Nanobody variants against a methylated-DNA methyltransferase domain protein

The starting design is a 116-residue nanobody (VHH), modelled with CDR2, CDR3 and part of its framework against a bacterial methylated-DNA-[protein]-cysteine S-methyltransferase DNA binding domain-containing protein. All structures and binding effects here are computed, not measured.

Target sequence: MSFSSAVIDIVRSIPRGSVASYGQIAIMAGNPRGARGVVWILRSSSRKYDLPWHRVLRVDGCIALRSGDGREEQISLLEAEGVPAPAGRVDMLTYRWNPRKMQNS

Starting nanobody: EVQLVESGGGLVQAGGSLRLFCAASGFTFSNAILAWLRQAPGKRREWVALILPRGTTFYADSVKDRFTISRDNAKNTVSLQMNSLKPEDTAIYFCARQTPNSDYLWGQGTQVTVSS

This is the structural model for those sequences.
């Protein structure tokens, strides 16, 4: 499976109300150093594949997009899903998607 | 109602192979994240393998290259092929689906016992 195909499958699978970091997705897709590749794939492919690009953030929970370049849209989309993003920062301890972790078991 | 029913467990010698099956119902299978979890005697339940709706797979380090998860969206089944089994693989194995909070709903489990 290609890195791009894996990134698309992973991003598409992030549930509503959860977020993931670029680095997390790169690790899951098999290239731990591929975070910039994830950014490029989201820029080039999100429209084509209808990806939930708004659920992908920096590891510290900060939105990478700049004001006027999608930052405000990303905040609005996250808050509509119940994910607070005050000043463009999400609480990653609460909202980061953890498909390989056994919470509440 | 959500149901996950595991089968295929049993006793097998170390180095052997076993294939587990899970029949799923009560939810939209083709969109679900499916997993196998396991719980060894006296230990916490741990994830073993995970498969995304479009076939991307992930494995715990302890089973990587020995176990293969697969799904059949037409039959609503997920399976786990287990090769090169070790005594430490002895556990109850649970078929599971992931819920929105990264939690799991799992079935009753099937026992796998690997003799040395």
């Amino acid at each position: 499976m290609s890195f791009s195909s894996a990134v698309i499958d992973i991003v598409r699978s992030i549930p509503r109300g959860s977020v993931a970091s670029y680095g997390q997705i790169a690790i899951m897709a098999g290239n731990p150093r591929g975070a910039r590749g994830v950014v490029w794939i989201l820029r080039s492919s999100s429209r084509k594949y209808d990806l939930p690009w708004h659920r992908v953030l920096r590891v510290d929970g900060c939105i990478a997009l700049r004001s006027g370049d999608g930052r405000e849209e990303q905040i609005s989309l996250l808050e509509a899903e119940g994910v607070p993003a005050p000043a463009g920062r999400v609480d990653m301890l609460t909202y980061r998607w953890n498909p390989r972790k056994m919470q509440n078991s | 109602e959500v149901q996950l029913v595991e089968s295929g467990g049993g006793l097998v010698q170390a180095g052997g192979s076993l294939r587990l099956f899970c029949a799923a119902s009560g939810f939209t299978f083709s969109n679900a994240i499916l997993a196998w979890l396991r719980q060894a005697p006296g230990k916490r339940r741990e994830w073993v393998a995970l498969i995304l709706p479009r076939g991307t797979t992930f494995y715990a380090d302890s089973v990587k290259d020995r176990f293969t998860i697969s799904r059949d969206n037409a039959k609503n089944t997920v399976s786990l092929q287990m090769n090169s089994l070790k005594p430490e693989d002895t556990a109850i194995y649970f078929c599971a689906r992931q819920t929105p909070n990264s939690d799991y709903l799992w079935g009753q489990g099937t026992q796998v016992t690997v003799s040395s």

Numbering is sequential along each chain, with no antibody scheme applied. CDR2 lies along the target helix bearing D9, I10, R12 and S13 and reaches target M28. CDR3 meets the target's C-terminal loop from W97 onward, while framework residues L37, R45 and W47 gather around target M102. Each variant is compared with the parent sequence, meaning the best design up to that point.

G55S changes a CDR2 glycine whose backbone hydrogen-bonds to target D9. The mutation is predicted to leave affinity as it is, and the parent sequence stays. Serine only grazes D9, and binder R54 stops resting on target R12. The small side chain seems tolerated but finds no partner.

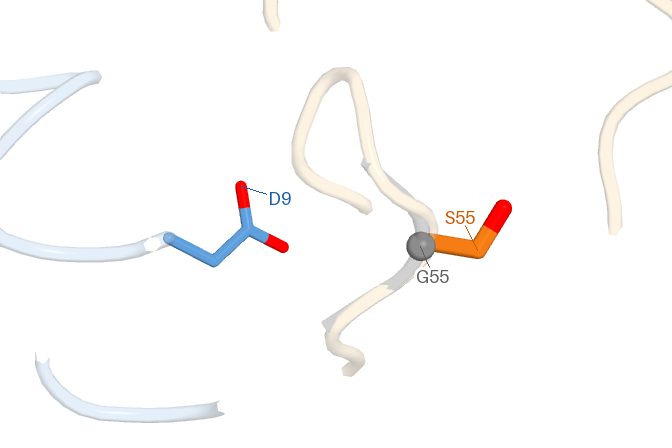
G55S near target D9, with the old side chain in gray, the new one in orange and target residues in blue. The close-ups each come from a single predicted structure, whose polar contacts are dashed; the text goes by what most predictions agree on, which may be fewer bonds.

S102N replaces a CDR3 serine that lies against target N98 and hydrogen-bonds to its backbone. The variant shows unchanged predicted binding and is not kept. Asparagine bonds to target S18 and leans on target W97 instead, apparently an even trade.

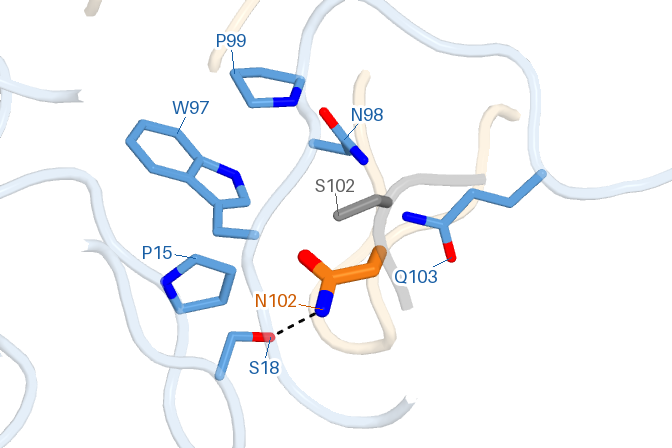
S102N with target S18, W97 and N98.

P53I+Q98T alters a CDR2 proline that brushes target D9 and S13, and a CDR3 glutamine that hydrogen-bonds to target W97 and the backbone of target P99, against which it also sits. The pair probably impairs binding, going by the prediction, and is dropped. I53 settles on target S13, but T98 holds no lasting contact. Threonine may be too short to reach the glutamine's partners, though neither mutation is tested alone.

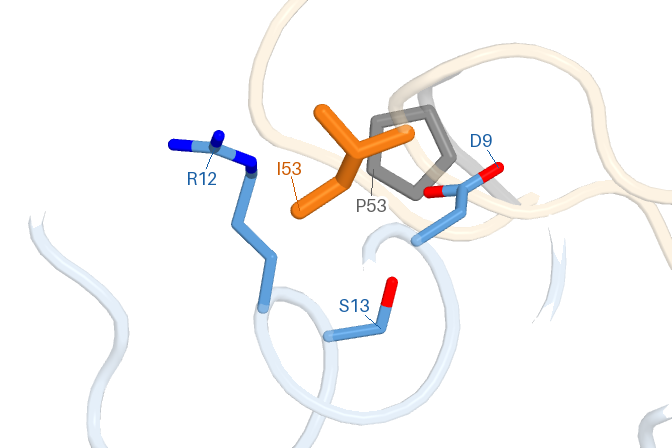
P53I with target D9, R12 and S13.

G55Y+D103L changes the glycine bonded to target D9 and a CDR3 aspartate at the fringe of target Q103. In the model, this neither helps nor hurts binding, so the parent sequence stands. Y55 hardly meets D9, while L103 rests on target Q103 and S105. Binder R54 loses its backbone bond to D9, and binder Q98 its bond to target P99. Gains and losses may cancel.

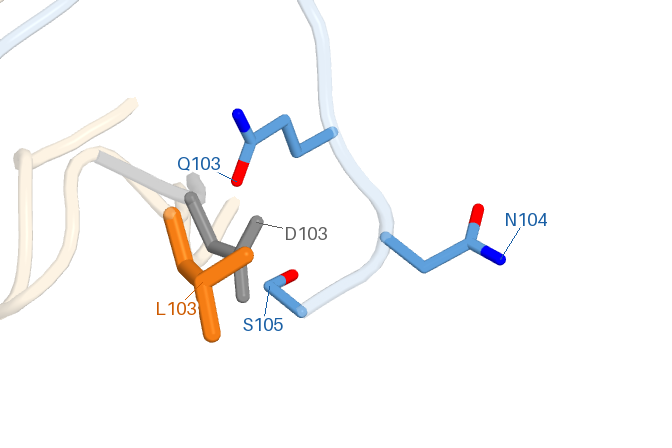
D103L with target Q103, N104 and S105.

P53I+F58Y combines the change at the proline near target D9 and S13 with one at a CDR2 phenylalanine lying against target I10, M28 and R100. I'd call it a predicted winner for binding, and it becomes the parent sequence. I53 rests on target R12 and S13 and bonds to S13 through its backbone. Y58 stays against M28 and R100 and adds a hydrogen bond to the M28 backbone. Both make chemical sense: replacing proline frees a backbone NH, and tyrosine adds a hydroxyl while keeping the ring. The credit cannot be divided between them.

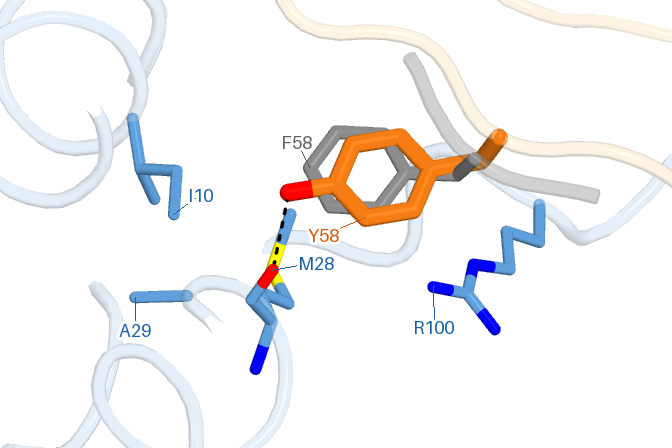
F58Y with target I10, M28, A29 and R100.

Y104W replaces a CDR3 tyrosine that rests on target M102 and hydrogen-bonds to the backbone of target P99. Predicted affinity improves greatly, and the mutation is carried forward. W104 gives up the hydrogen bond but stays on M102. Binder W47 regains its contact with that methionine, and binder I53 gains a backbone bond to target D9. The larger indole likely covers the nonpolar methionine better, which seems to outweigh the lost bond.

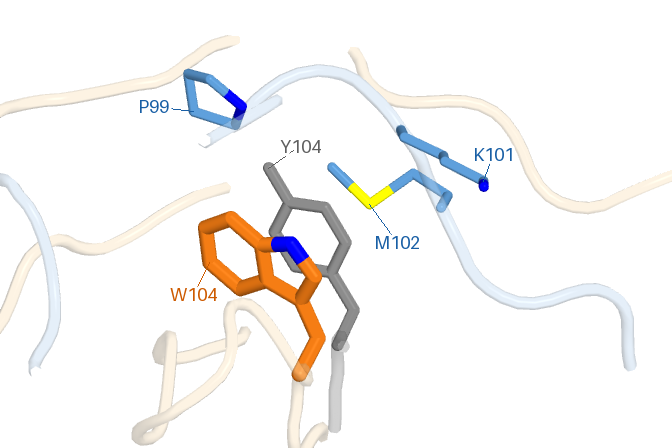
Y104W with target P99, K101 and M102.

G55A+T56Y changes neighboring CDR2 residues whose backbones both bond to target D9. The T56 side chain also bonds to D9 and touches target M1. The variant shows reduced binding in the model and is set aside. Both backbone bonds survive, and Y56 reaches target M1, A6 and A29, bonding to the A29 backbone. The side-chain bond to D9 is gone, however, which may cost more than the new contacts return. The alanine could also contribute.

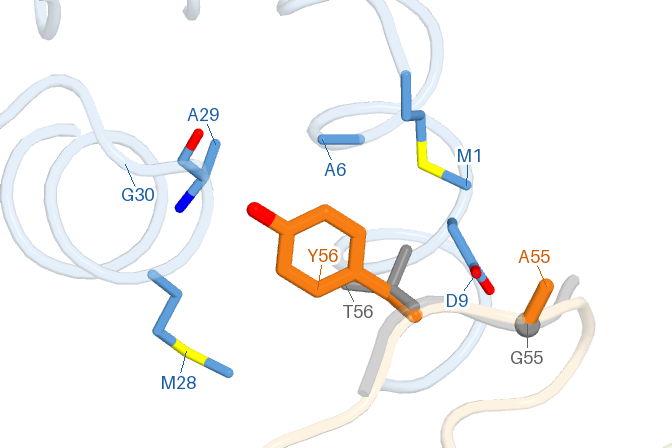
G55A+T56Y with target M1, A6, D9 and A29.

Y58Q removes the ring that lies on target M28 and R100 and carries the hydroxyl bonded to the M28 backbone. Binding is expected to be severely impaired, so tyrosine stays. Glutamine keeps the M28 contact and bond and even adds a bond to R100, but binder I53 loses its backbone bonds to target D9 and S13. The ring probably helps seat CDR2 in a way that hydrogen bonds alone cannot.

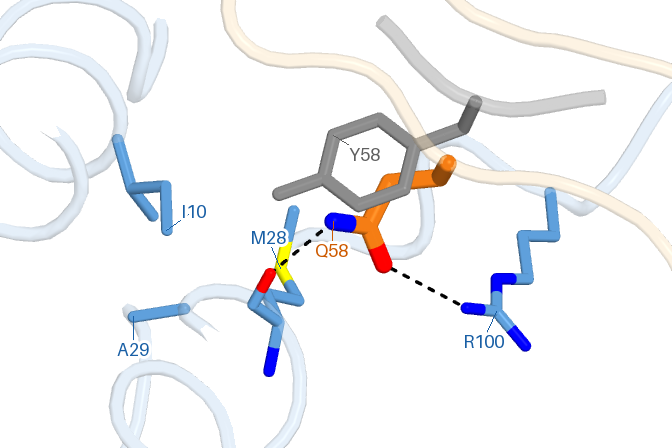
Y58Q with target I10, M28 and R100.

N31D changes a CDR1 asparagine with no persistent target contact. It neither helps nor hurts computed binding and is not adopted. The aspartate also stays clear of the target, which likely explains why the added charge matters so little.

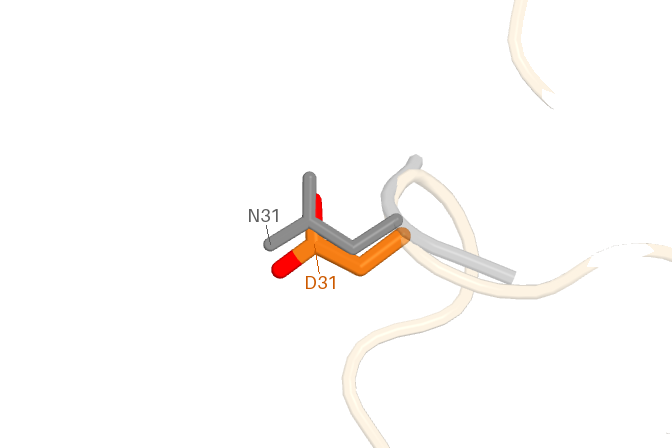
N31D, with no target residue close enough to be drawn.

N101L+S102F replaces two polar CDR3 residues. In the current parent sequence, N101 pairs backbone to backbone with target R16, and S102 hydrogen-bonds to target S18. I'd call this a heavy loser for predicted binding, and it is discarded. The variant yields no reliable pose, so its contacts cannot be read. Bulky nonpolar groups may fit poorly against this polar loop, and phenylalanine cannot replace the serine's bond.

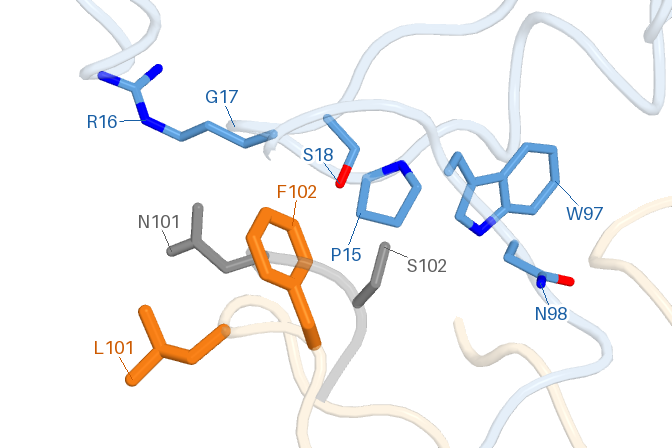
N101L+S102F with target R16, G17 and S18.

T99Y+W104L changes a CDR3 threonine that skims target P15 and the tryptophan on target M102. Predicted affinity weakens sharply, and the parent sequence is retained. Y99 finds no stable partner, while L104 touches target M102 and Q103. Binder I53 loses its backbone bond to target D9, and binder S102 its bond to target S18. Leucine may be too small to stand in for the indole, though Y99 could share the blame.

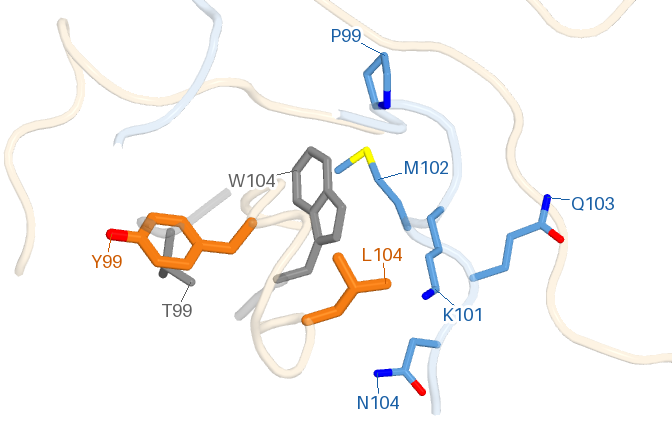
T99Y+W104L with target P99, M102 and Q103.

T56E replaces the threonine that touches target M1 and bonds to target D9 through both backbone and side chain. The variant shows much lower predicted binding and is not kept. No dependable pose emerges. A plausible cause is that glutamate removes the hydroxyl donor and brings a negative charge up to the D9 carboxylate.

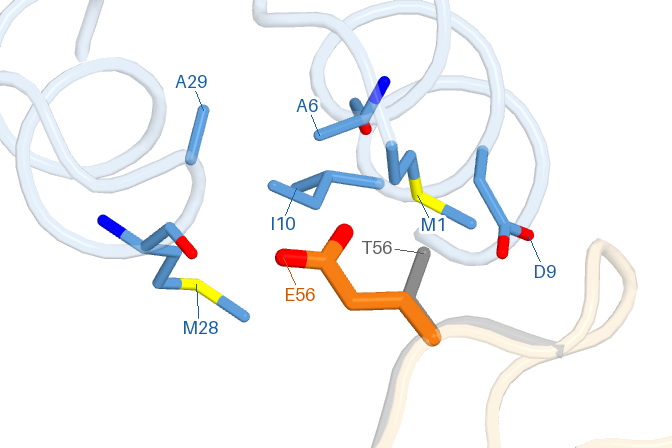
T56E laid onto the earlier design's pose, with target M1, A6 and D9.

P100E+D103L changes a CDR3 proline in slight contact with target P15 and R16, and the aspartate, which now has no regular target contact. The prediction is that the pair improves binding, and it becomes the parent sequence. E100 lies against R16, while L103 only brushes target Q103 and N104. An acid beside arginine is a reasonable match, although no salt bridge is seen. Neither mutation is isolated, so either or both may be responsible.

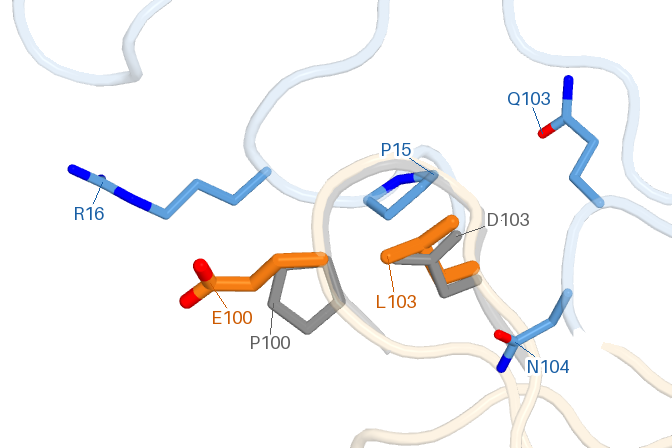
P100E+D103L with target P15, R16, Q103 and N104.

I53K+E100W replaces the glutamate on target R16 and the isoleucine that rests on target R12 and S13, its backbone bonded to target D9 and S13. This hurts modelled binding and is dropped. K53 keeps those contacts and adds a bond to the R12 backbone, and W100 still lies on R16, so the contacts do not explain the loss. Charge might, since the variant adds a base beside one arginine and removes an acid beside another.

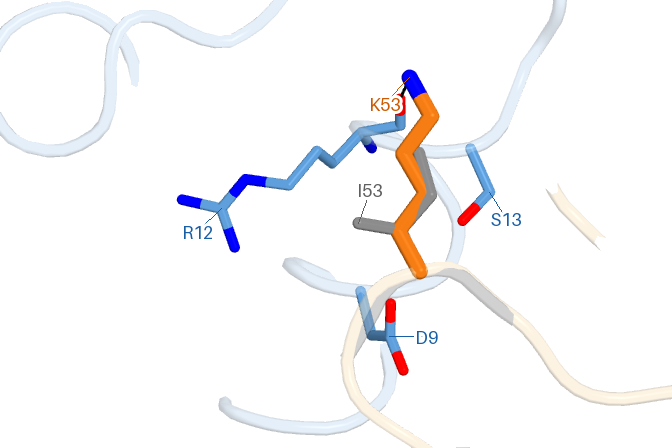
I53K with target D9, R12 and S13.

S102T adds a methyl group to the serine bonded to target S18. I'd call it a predicted loser for binding, and serine remains. Threonine turns to target Q103, touching and bonding to it, while binder E100 and N101 both lose their hold on target R16. Since asparagine was tolerated here in the starting design, the trouble may be branching next to the backbone more than size.

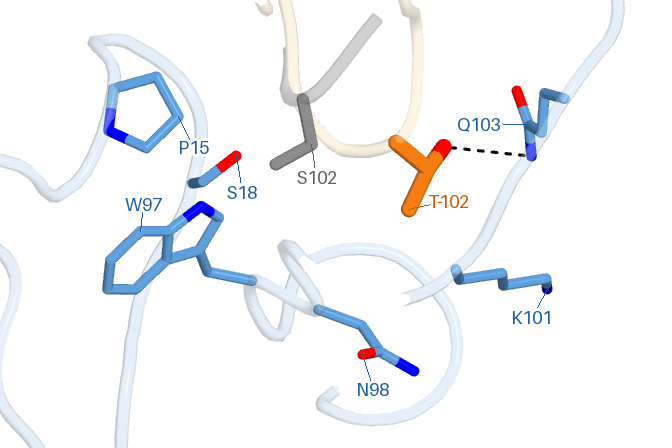
S102T with target P15, S18 and Q103.

W104D replaces the tryptophan, now lying on both target P99 and M102. Computed affinity falls steeply, and the mutation is not adopted. Aspartate makes no lasting contact. Binder I33, R45 and Q98 pick up contacts with target W97, M102 and P99 respectively, but binder I53 loses its bond to target D9, and binder E100 and N101 let go of target R16. A small charged group likely cannot cover this nonpolar patch, and the rest of the interface seems to shift as a result.

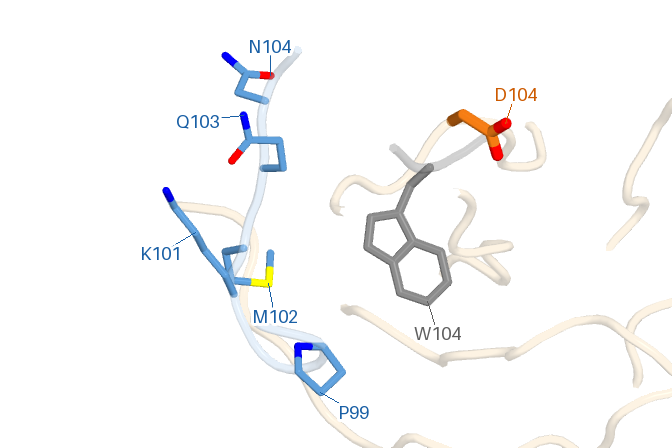
W104D with target P99, K101 and M102.

L52I+L103P changes a CDR2 leucine seated against target D9, I10 and S13, and the CDR3 leucine at the edge of target Q103 and N104. The pair is expected to impair binding badly and is discarded. With no trustworthy pose, the cause is uncertain. Isoleucine's branching may fit the helix poorly, or proline may distort CDR3 just before binder W104.

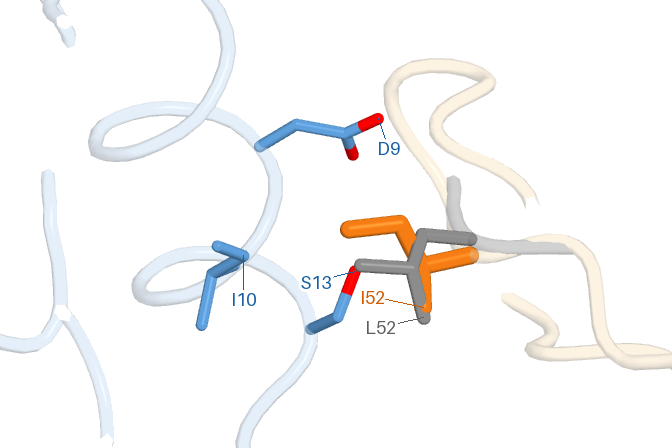
L52I laid onto the earlier design's pose, with target D9, I10 and S13.

The best design overall is P53I+F58Y+P100E+D103L+Y104W. Its modelled interface is confident, and its predicted binding is far better than that of the starting design.

Final nanobody: EVQLVESGGGLVQAGGSLRLFCAASGFTFSNAILAWLRQAPGKRREWVALILIRGTTYYADSVKDRFTISRDNAKNTVSLQMNSLKPEDTAIYFCARQTENSLWLWGQGTQVTVSS

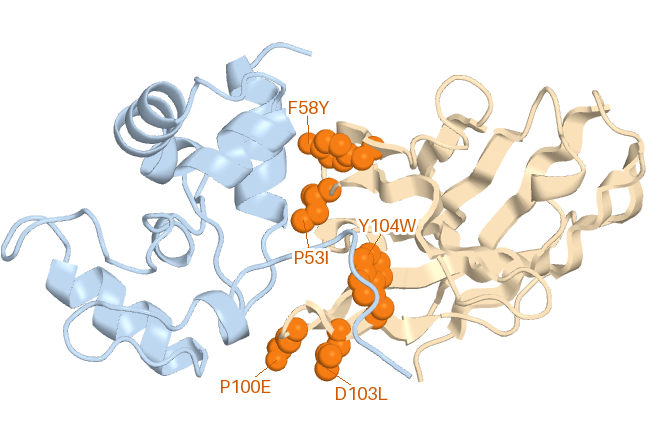
The final complex, with the target in pale blue, the binder in pale orange and side chains that differ from the start as orange spheres.

The predictions favor a binder that holds the target's D9 helix and its P99 and M102 patch together. At the patch, they favor a large aromatic at binder position 104, with tryptophan the best tried, supported by binder L37, W47 and L50. Along the helix, they favor a CDR2 backbone that bonds to D9, a small hydrogen-bond donor at position 56, and nonpolar L52 and I53, though those two are never varied alone. Position 58 does best with a ring against target M28, as the tyrosine of the final design provides.

In CDR3, the preferred design keeps Q98 bonded to target W97, E100 and N101 against target R16, and an unbranched polar residue at position 102 by target S18. Binder positions 31 and 55 tolerate some change but show no gain. The predictions argue against an acid at position 56, loss of the ring at 58 or 104, and threonine at 102. Less certainly, they also argue against a base beside target R12 and bulky nonpolar residues at binder positions 101 and 102. Extra hydrogen bonds do not appear to make up for disturbing the main contacts.